Design review of a minibinder against a Pseudomonas nuclear transport factor 2 family protein

The binder covered a mostly helical surface of the target, a nuclear transport factor 2 family protein from Pseudomonas. Leucine and alanine side chains lay there among charged and polar ones, with a short loop and part of the sheet along one edge.

Target sequence: MNTTEQIESTIRALENKRYDAVMNKNLEELAKLAHPKLSYAHSSGGVDTLEEYLQKINTGFYVYKKIEHPIDSFTILNNIVLVRGEMNGEIIVGGEKKTLKNKTLTVWVYIAEEWRFLSYQPTPTIRMPFIS

Starting binder, 63 residues: QLSDKEVEQLIAFLRRLARVYKDNGRTEDGFEVLRKLIKKIPPGYPKIAEEVLEEIKEFLEAR

Modelled complex:
Amino acid sequence: MNTTEQIESTIRALENKRYDAVMNKNLEELAKLAHPKLSYAHSSGGVDTLEEYLQKINTGFYVYKKIEHPIDSFTILNNIVLVRGEMNGEIIVGGEKKTLKNKTLTVWVYIAEEWRFLSYQPTPTIRMPFIS
Amino acid sequence: QLSDKEVEQLIAFLRRLARVYKDNGRTEDGFEVLRKLIKKIPPGYPKIAEEVLEEIKEFLEAR
Repeated sequence: MNTTEQIESTIRALENKRYDAVMNKNLEELAKLAHPKLSYAHSSGGVDTLEEYLQKINTGFYVYKKIEHPIDSFTILNNIVLVRGEMNGEIIVGGEKKTLKNKTLTVWVYIAEEWRFLSYQPTPTIRMPFIS
Repeated sequence: QLSDKEVEQLIAFLRRLARVYKDNGRTEDGFEVLRKLIKKIPPGYPKIAEEVLEEIKEFLEAR
């Protein structure tokens, strides 16, 4: 039995759930997936706590429209999984449309018999789509 | 700066979040939400502060 493949399959499903939750404003599901100590970074350099992140979605300050989030790799170490991937698409921040093109690191921790979303860090990959 | 209505709405949201955690078997996580909240309630909201303190007691007893 290959526990690595089982963990990767589980984390892939959880990543789908968290992105679906933000795109559908399902705050209860997002809260249940998250660790209370969540640290959510943004391409702008700001960092939200769980409560700040959820409230900004709640008020419509953040709106996630259509996000592609492919996974590049997993690194599994004890009760921690590092997910390298991408977050590409369109969002609204403070009423302004933003195009996201990011490489991402997402951290999941296994605690109390469940995987919890602990940390998110983006790195922008494209600055100007029309530079010749 | 938040208006009185915006402050009350934020507090209500955080109290609901704590309740979501408690209802899902994560009472310690809910307590942490309330513990952070009680420290940040402005002085003009004593009734809400009393309500949050009672909730904190409830969550501690359920531990």

The binder's first helix supplied most of the starting contacts, lying against the target's helical stretches from L27 to K32 and from L50 to N58. The following loop and second helix reached the target's A34, P36, E51 and R116. All structures and outcomes here were computed, and none was measured. Each design was made from the running best and compared with it.

Design 1. F13->M replaced a ring on the binder's first helix that lay against the target's L27, L54, Q55 and N58. The mutation was predicted to impair binding, and the start remained the running best. The variant could not be placed reliably on the target. A thinner, more flexible methionine may have covered the two leucines less well than this interface needed.

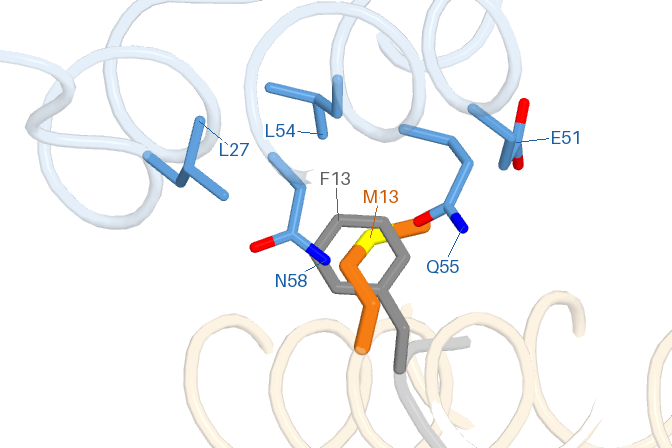
F13->M beside the target's L27, E51, L54, Q55 and N58, with the old side chain in gray, the new one in orange and target residues in blue. Throughout, dashed lines are the polar contacts of just the one model drawn; a bond that most other predictions lack is treated as absent in the text.

Design 2. F13->M/L14->Y/R26->W combined that mutation with two others. The binder's L14 had touched the target's E51, while its loop residue R26 had hydrogen-bonded to the backbone of the target's K32 and A34 and rested against the like-charged R116. The predicted effect was strongly negative, and the set was dropped. With no dependable binding position to inspect, the loss could not be assigned to any one mutation.

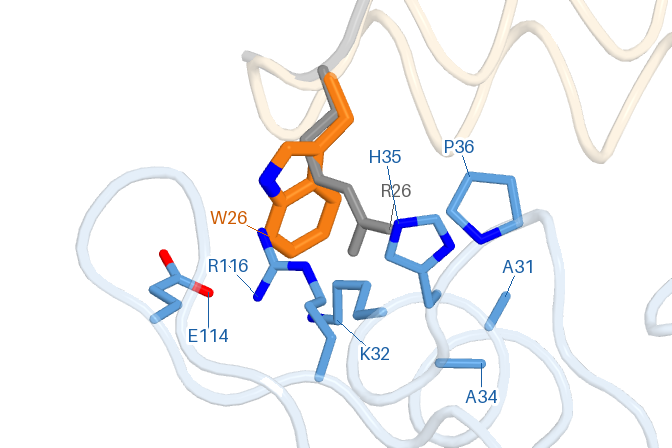
R26->W, overlaid on the earlier design's pose, near the target's K32, A34, H35, P36 and R116.

Design 3. R16->M/K36->R altered the binder's R16, which had no lasting contact on the first helix, and its K36, which formed a salt bridge from the second helix to the target's E51. The pair was expected to hurt and was not kept. Its placement was uncertain, and since arginine preserved the positive charge facing E51, the known contacts offered no clear explanation.

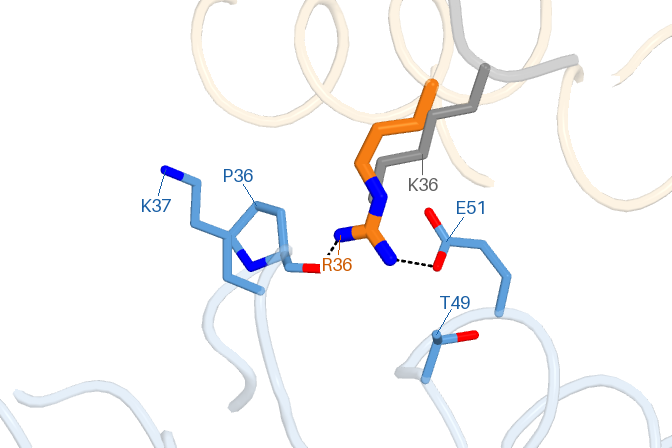
K36->R near the target's P36, K37, T49 and E51.

Design 4. E54->K reversed a charge on the binder's third helix, where the glutamate had no regular partner on the target. The mutation was predicted to be harmless but brought no gain, so the running best stayed as it was. The lysine found no partner either, probably because the position lay away from the interface.

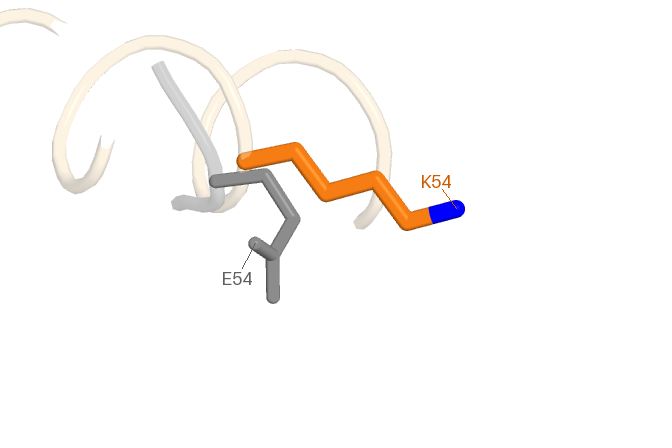
E54->K on the binder, with no target residue near enough to be drawn.

Design 5. L14->V/V20->A/V33->Y shortened two side chains on the binder's first helix and enlarged one on the second. L14 had met the target's E51 and V20 its E28, while V33 had only grazed E51. Together the mutations were predicted to impair binding severely, and they were discarded. No trustworthy arrangement emerged. The smaller residues may have left gaps, or the tyrosine may have crowded the space near E51.

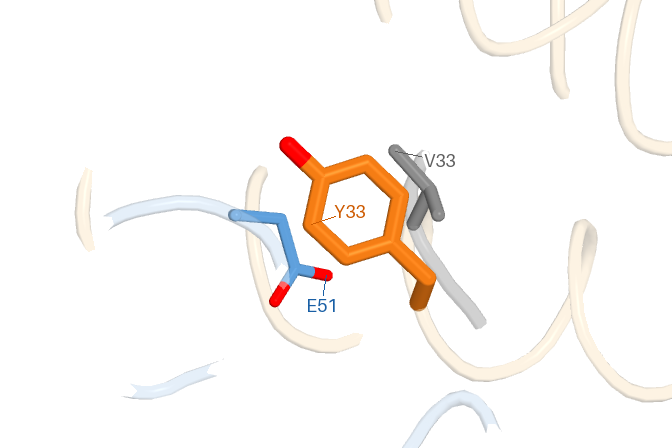
V33->Y, overlaid on the earlier design's pose, beside the target's E51.

Design 6. D29->N removed the charge from a residue on the binder's second helix that rested on the target's P36. The predicted effect was negative, so the aspartate stayed. The position of the variant on the target was unclear. Because asparagine is nearly the same size, the charge may have mattered, perhaps by offsetting the binder's R26 and the target's R116, although the aspartate had shown no salt bridge to the target.

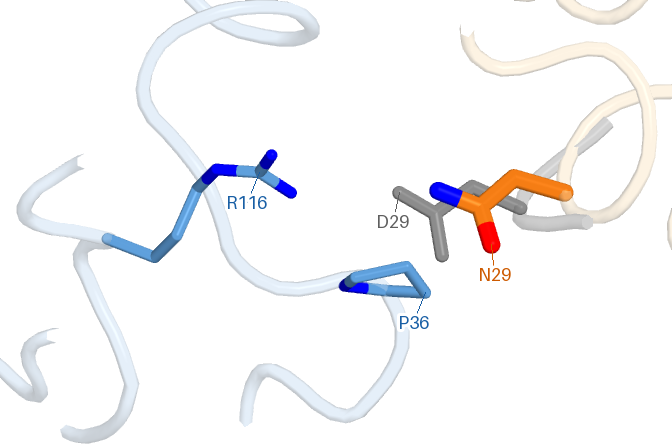
D29->N near the target's P36 and R116.

Design 7. R16->M/R26->W/K36->R changed the binder's unengaged R16, the R26 that bonded to the target's backbone close to R116, and the K36 that paired with the target's E51. This combination was predicted to improve binding and became the running best. M16 settled against the target's L27 and E28, W26 lay on its H35, P36 and R116, and R36 kept the salt bridge. The binder's Q9 also gained contact and hydrogen bonding with the target's N58. In exchange, the binder's L17 left the target's L54, V20 left E28, and Y21 lost its hydrogen bond to the backbone of A31. Only the tryptophan separated this design from design 3, so it made the difference in this setting. It probably relieved the repulsion between two arginines while offering a broad ring to the target's loop, though design 2 showed that it was not sufficient in every combination.

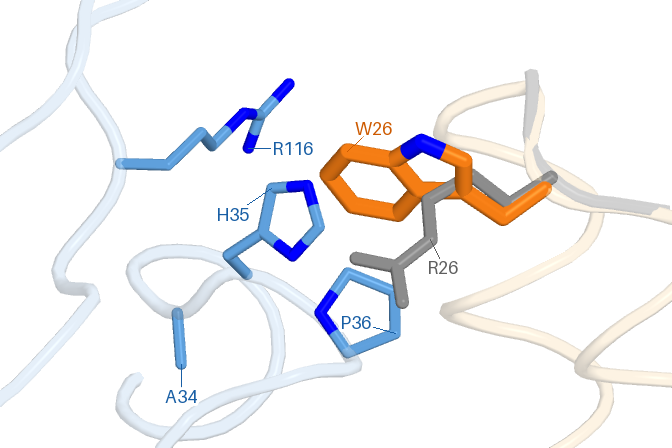
R26->W, with the old binder overlaid on the new pose, beside the target's A34, H35, P36 and R116.

Design 8. Q9->K/N24->R/W26->R put three positive charges on the binder. Q9 had hydrogen-bonded to the target's N58, N24 had touched its R116, and W26 had covered H35, P36 and R116. The set was expected to hurt badly and was abandoned. The prediction gave no settled complex. Losing the ring and placing two arginines near the target's R116 was a plausible cause, but the mutations were not separated here.

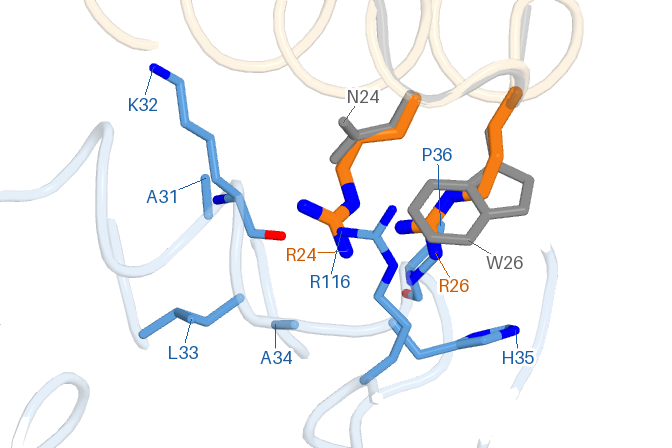
N24->R/W26->R, overlaid on the earlier design's pose, near the target's K32, H35, P36 and R116.

Design 9. Q9->K was made alone, replacing the first-helix glutamine that had bonded to both the backbone and the side chain of the target's N58. It was predicted to be helpful and was carried forward. The lysine still lay against N58 and bonded to its backbone, but the side-chain bond was gone. The contacts did not explain the gain, although a positive charge can be favorable near the exposed carbonyls at the end of a helix. The result pointed to the binder's positions 24 and 26 as the likelier trouble in design 8.

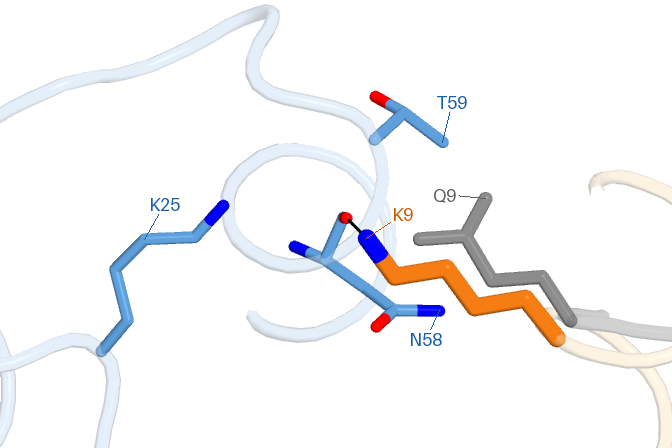
Q9->K near the target's K25, N58 and T59.

Design 10. F13->M was made on the new running best, where the binder's ring still touched the target's L27, L54, Q55 and N58. The predicted effect was about neutral, and the phenylalanine was retained. Methionine kept these partners except L27. Meanwhile the binder's L17 regained the target's L54, and the backbone of K9 bonded to N58. The contrast with design 1 suggested that the interface now depended less on the ring, perhaps because the binder's M16 also covered L27.

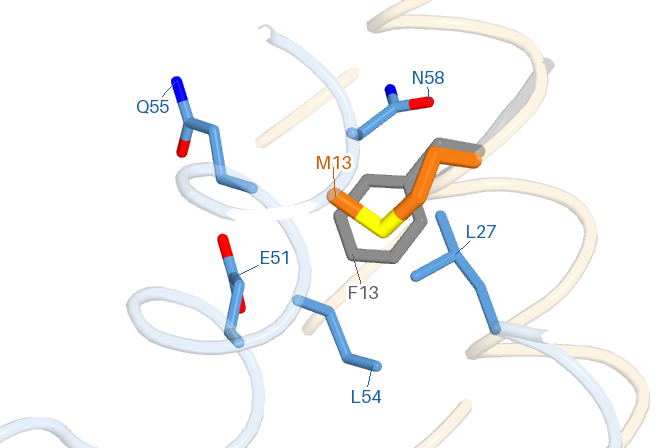
F13->M among the target's L27, E51, L54, Q55 and N58.

Design 11. Y21->H/N24->Y changed the far end of the binder's first helix. Y21 had rested on the target's P36 and L50, whereas N24 had only brushed its K32, A112 and R116. The pair was predicted to be very harmful and was set aside. No reliable placement was found. A smaller, more polar histidine may have suited the proline and leucine poorly, or the new tyrosine may have lacked room.

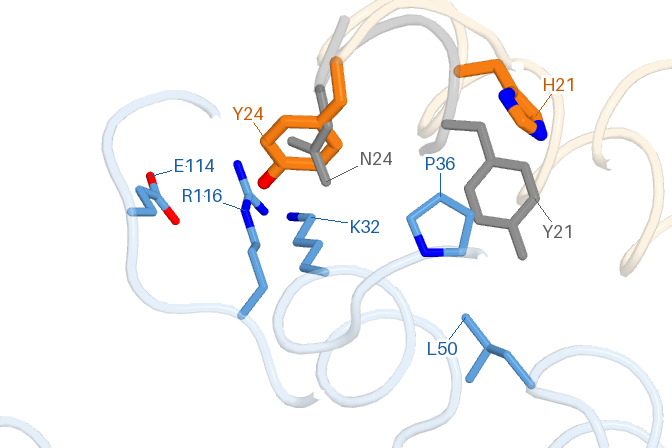
Y21->H/N24->Y, overlaid on the earlier design's pose, near the target's K32, P36, L50, E114 and R116.

Design 12. L14->Q put an amide in place of the binder's leucine lying against the target's E51. The mutation was expected to hurt, and the leucine stayed. Glutamine did form a hydrogen bond to E51. That bond apparently failed to repay the lost nonpolar contact and the cost of drawing polar groups out of water.

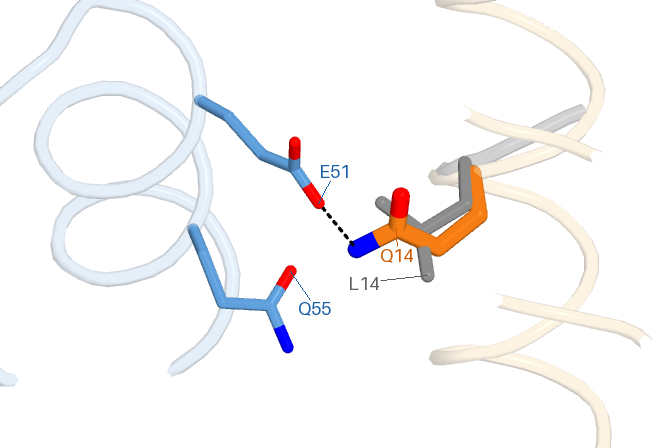
L14->Q beside the target's E51 and Q55.

Design 13. L10->Q made the same substitution one helical turn earlier, where the binder's leucine had touched the target's Q55. It was predicted to improve binding, giving a new running best. Q10 lay against the target's Q55 and T59 and made a backbone hydrogen bond with Q55, while the backbone of the binder's K9 bonded to N58. Glutamine probably suited this polar edge better and let the helix settle more closely.

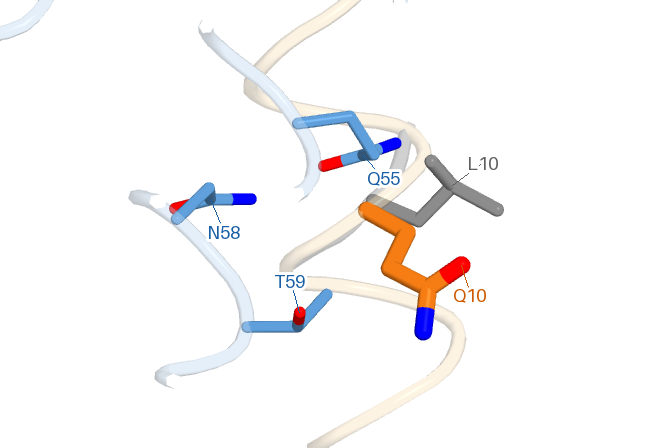
L10->Q near the target's Q55, N58 and T59.

Design 14. M16->D replaced the binder's methionine that covered the target's L27 and E28. The predicted effect was sharply negative, and the methionine was kept. The variant had no well-defined position on the target. A short acidic side chain would probably have exposed L27 and repelled E28, and aspartate also tends to weaken a helix.

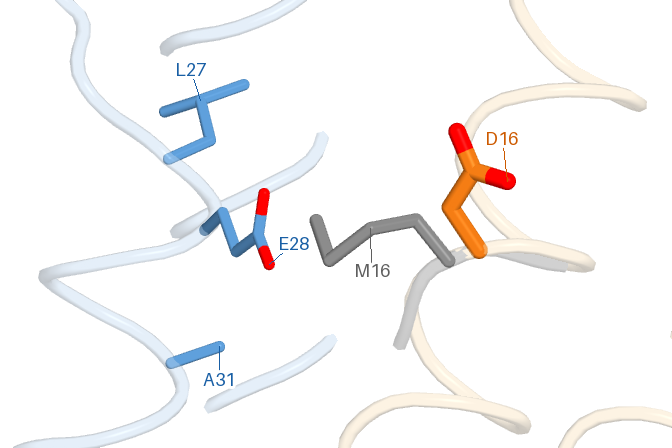
M16->D beside the target's L27, E28 and A31.

Design 15. L17->Q/D29->Q/R36->E changed the binder's L17, which touched the target's E51, its D29, which rested on P36, and its R36, which formed the salt bridge with E51. The trio was predicted to impair binding greatly and was not adopted. The modelled complex was too uncertain to read. Turning the salt bridge into a pair of like charges was an obvious suspect, but a more polar position 17 and the lost charge at 29 could also have contributed.

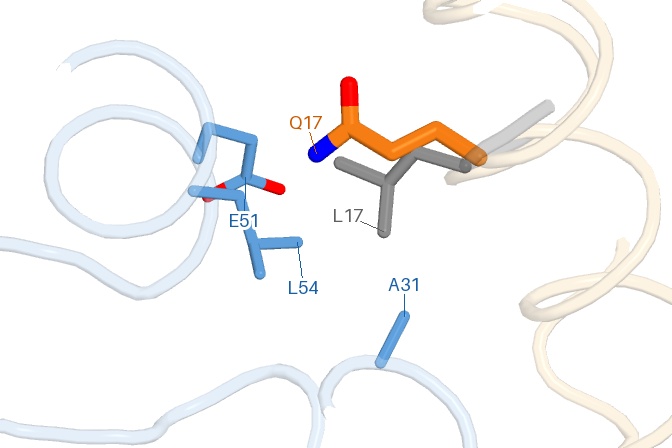
L17->Q near the target's A31, E51 and L54.

Design 16. F13->M/L14->Y changed neighbors on the binder's first helix. F13 had touched the target's L27, L54, Q55 and N58, and L14 its E51. The pair was expected to help and became the running best. M13 kept L54, Q55 and N58, while Y14 lay across E51 and Q55 and hydrogen-bonded to Q55. The binder's M16 also reached the target's A31, L17 regained L54, and K40 formed a salt bridge with E51. Unlike glutamine or valine, tyrosine offered a broad surface together with a polar tip, and the slimmer methionine may have made room for it. The tyrosine was never tried alone, so the gain belonged to the pair. Both mutations had also been in design 2, which suggested that they needed the support of other changes made since.

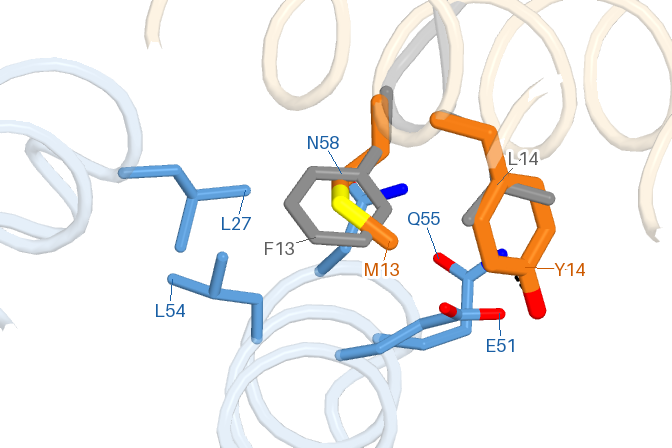
F13->M/L14->Y among the target's L27, E51, L54, Q55 and N58.

Design 16 was the best overall. It carried Q9->K/L10->Q/F13->M/L14->Y/R16->M/R26->W/K36->R, had a confidently modelled interface, and was predicted to bind far better than the start.

Final binder: QLSDKEVEKQIAMYRMLARVYKDNGWTEDGFEVLRRLIKKIPPGYPKIAEEVLEEIKEFLEAR

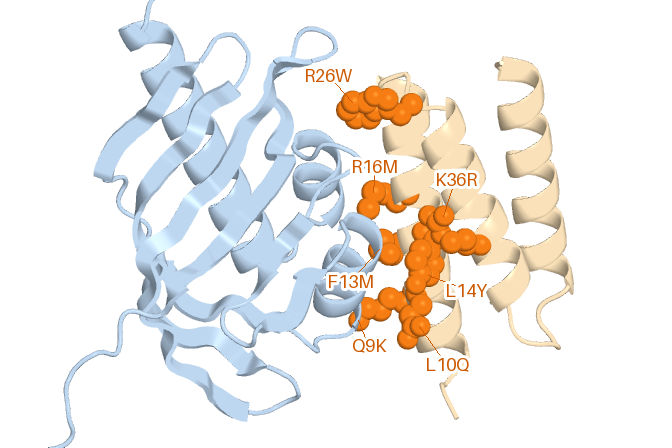
The whole final complex, with the target in pale blue, the binder in pale orange and the side chains that differ from the start as orange spheres.

For this target, the predictions favored a helix with a largely nonpolar middle and a polar leading end. The binder's M13, M16, L17 and V20 covered the patch around the target's L27, A31 and L54, with Y21 extending over L50 and P36. Tyrosine at binder position 14, paired with methionine at 13, suited the target's E51 and Q55, while lysine at 9 and glutamine at 10 suited the rim formed by Q55, N58 and T59. At the other end, the predictions favored tryptophan at binder position 26 over the target's H35, P36 and R116, with aspartate retained at 29. Positive side chains at binder positions 36 and 40 paired with the target's E51.

The predictions disfavored aspartate at binder position 16, glutamine at 14 and asparagine at 29. On the weaker evidence of combined mutations, they also argued against arginines near the target's R116, an acid facing its E51, and smaller or more polar residues at binder positions 17, 20 and 21. Several mutations in the best design had first appeared in unfavorable ones, so each preference is best read in the context of the surrounding interface.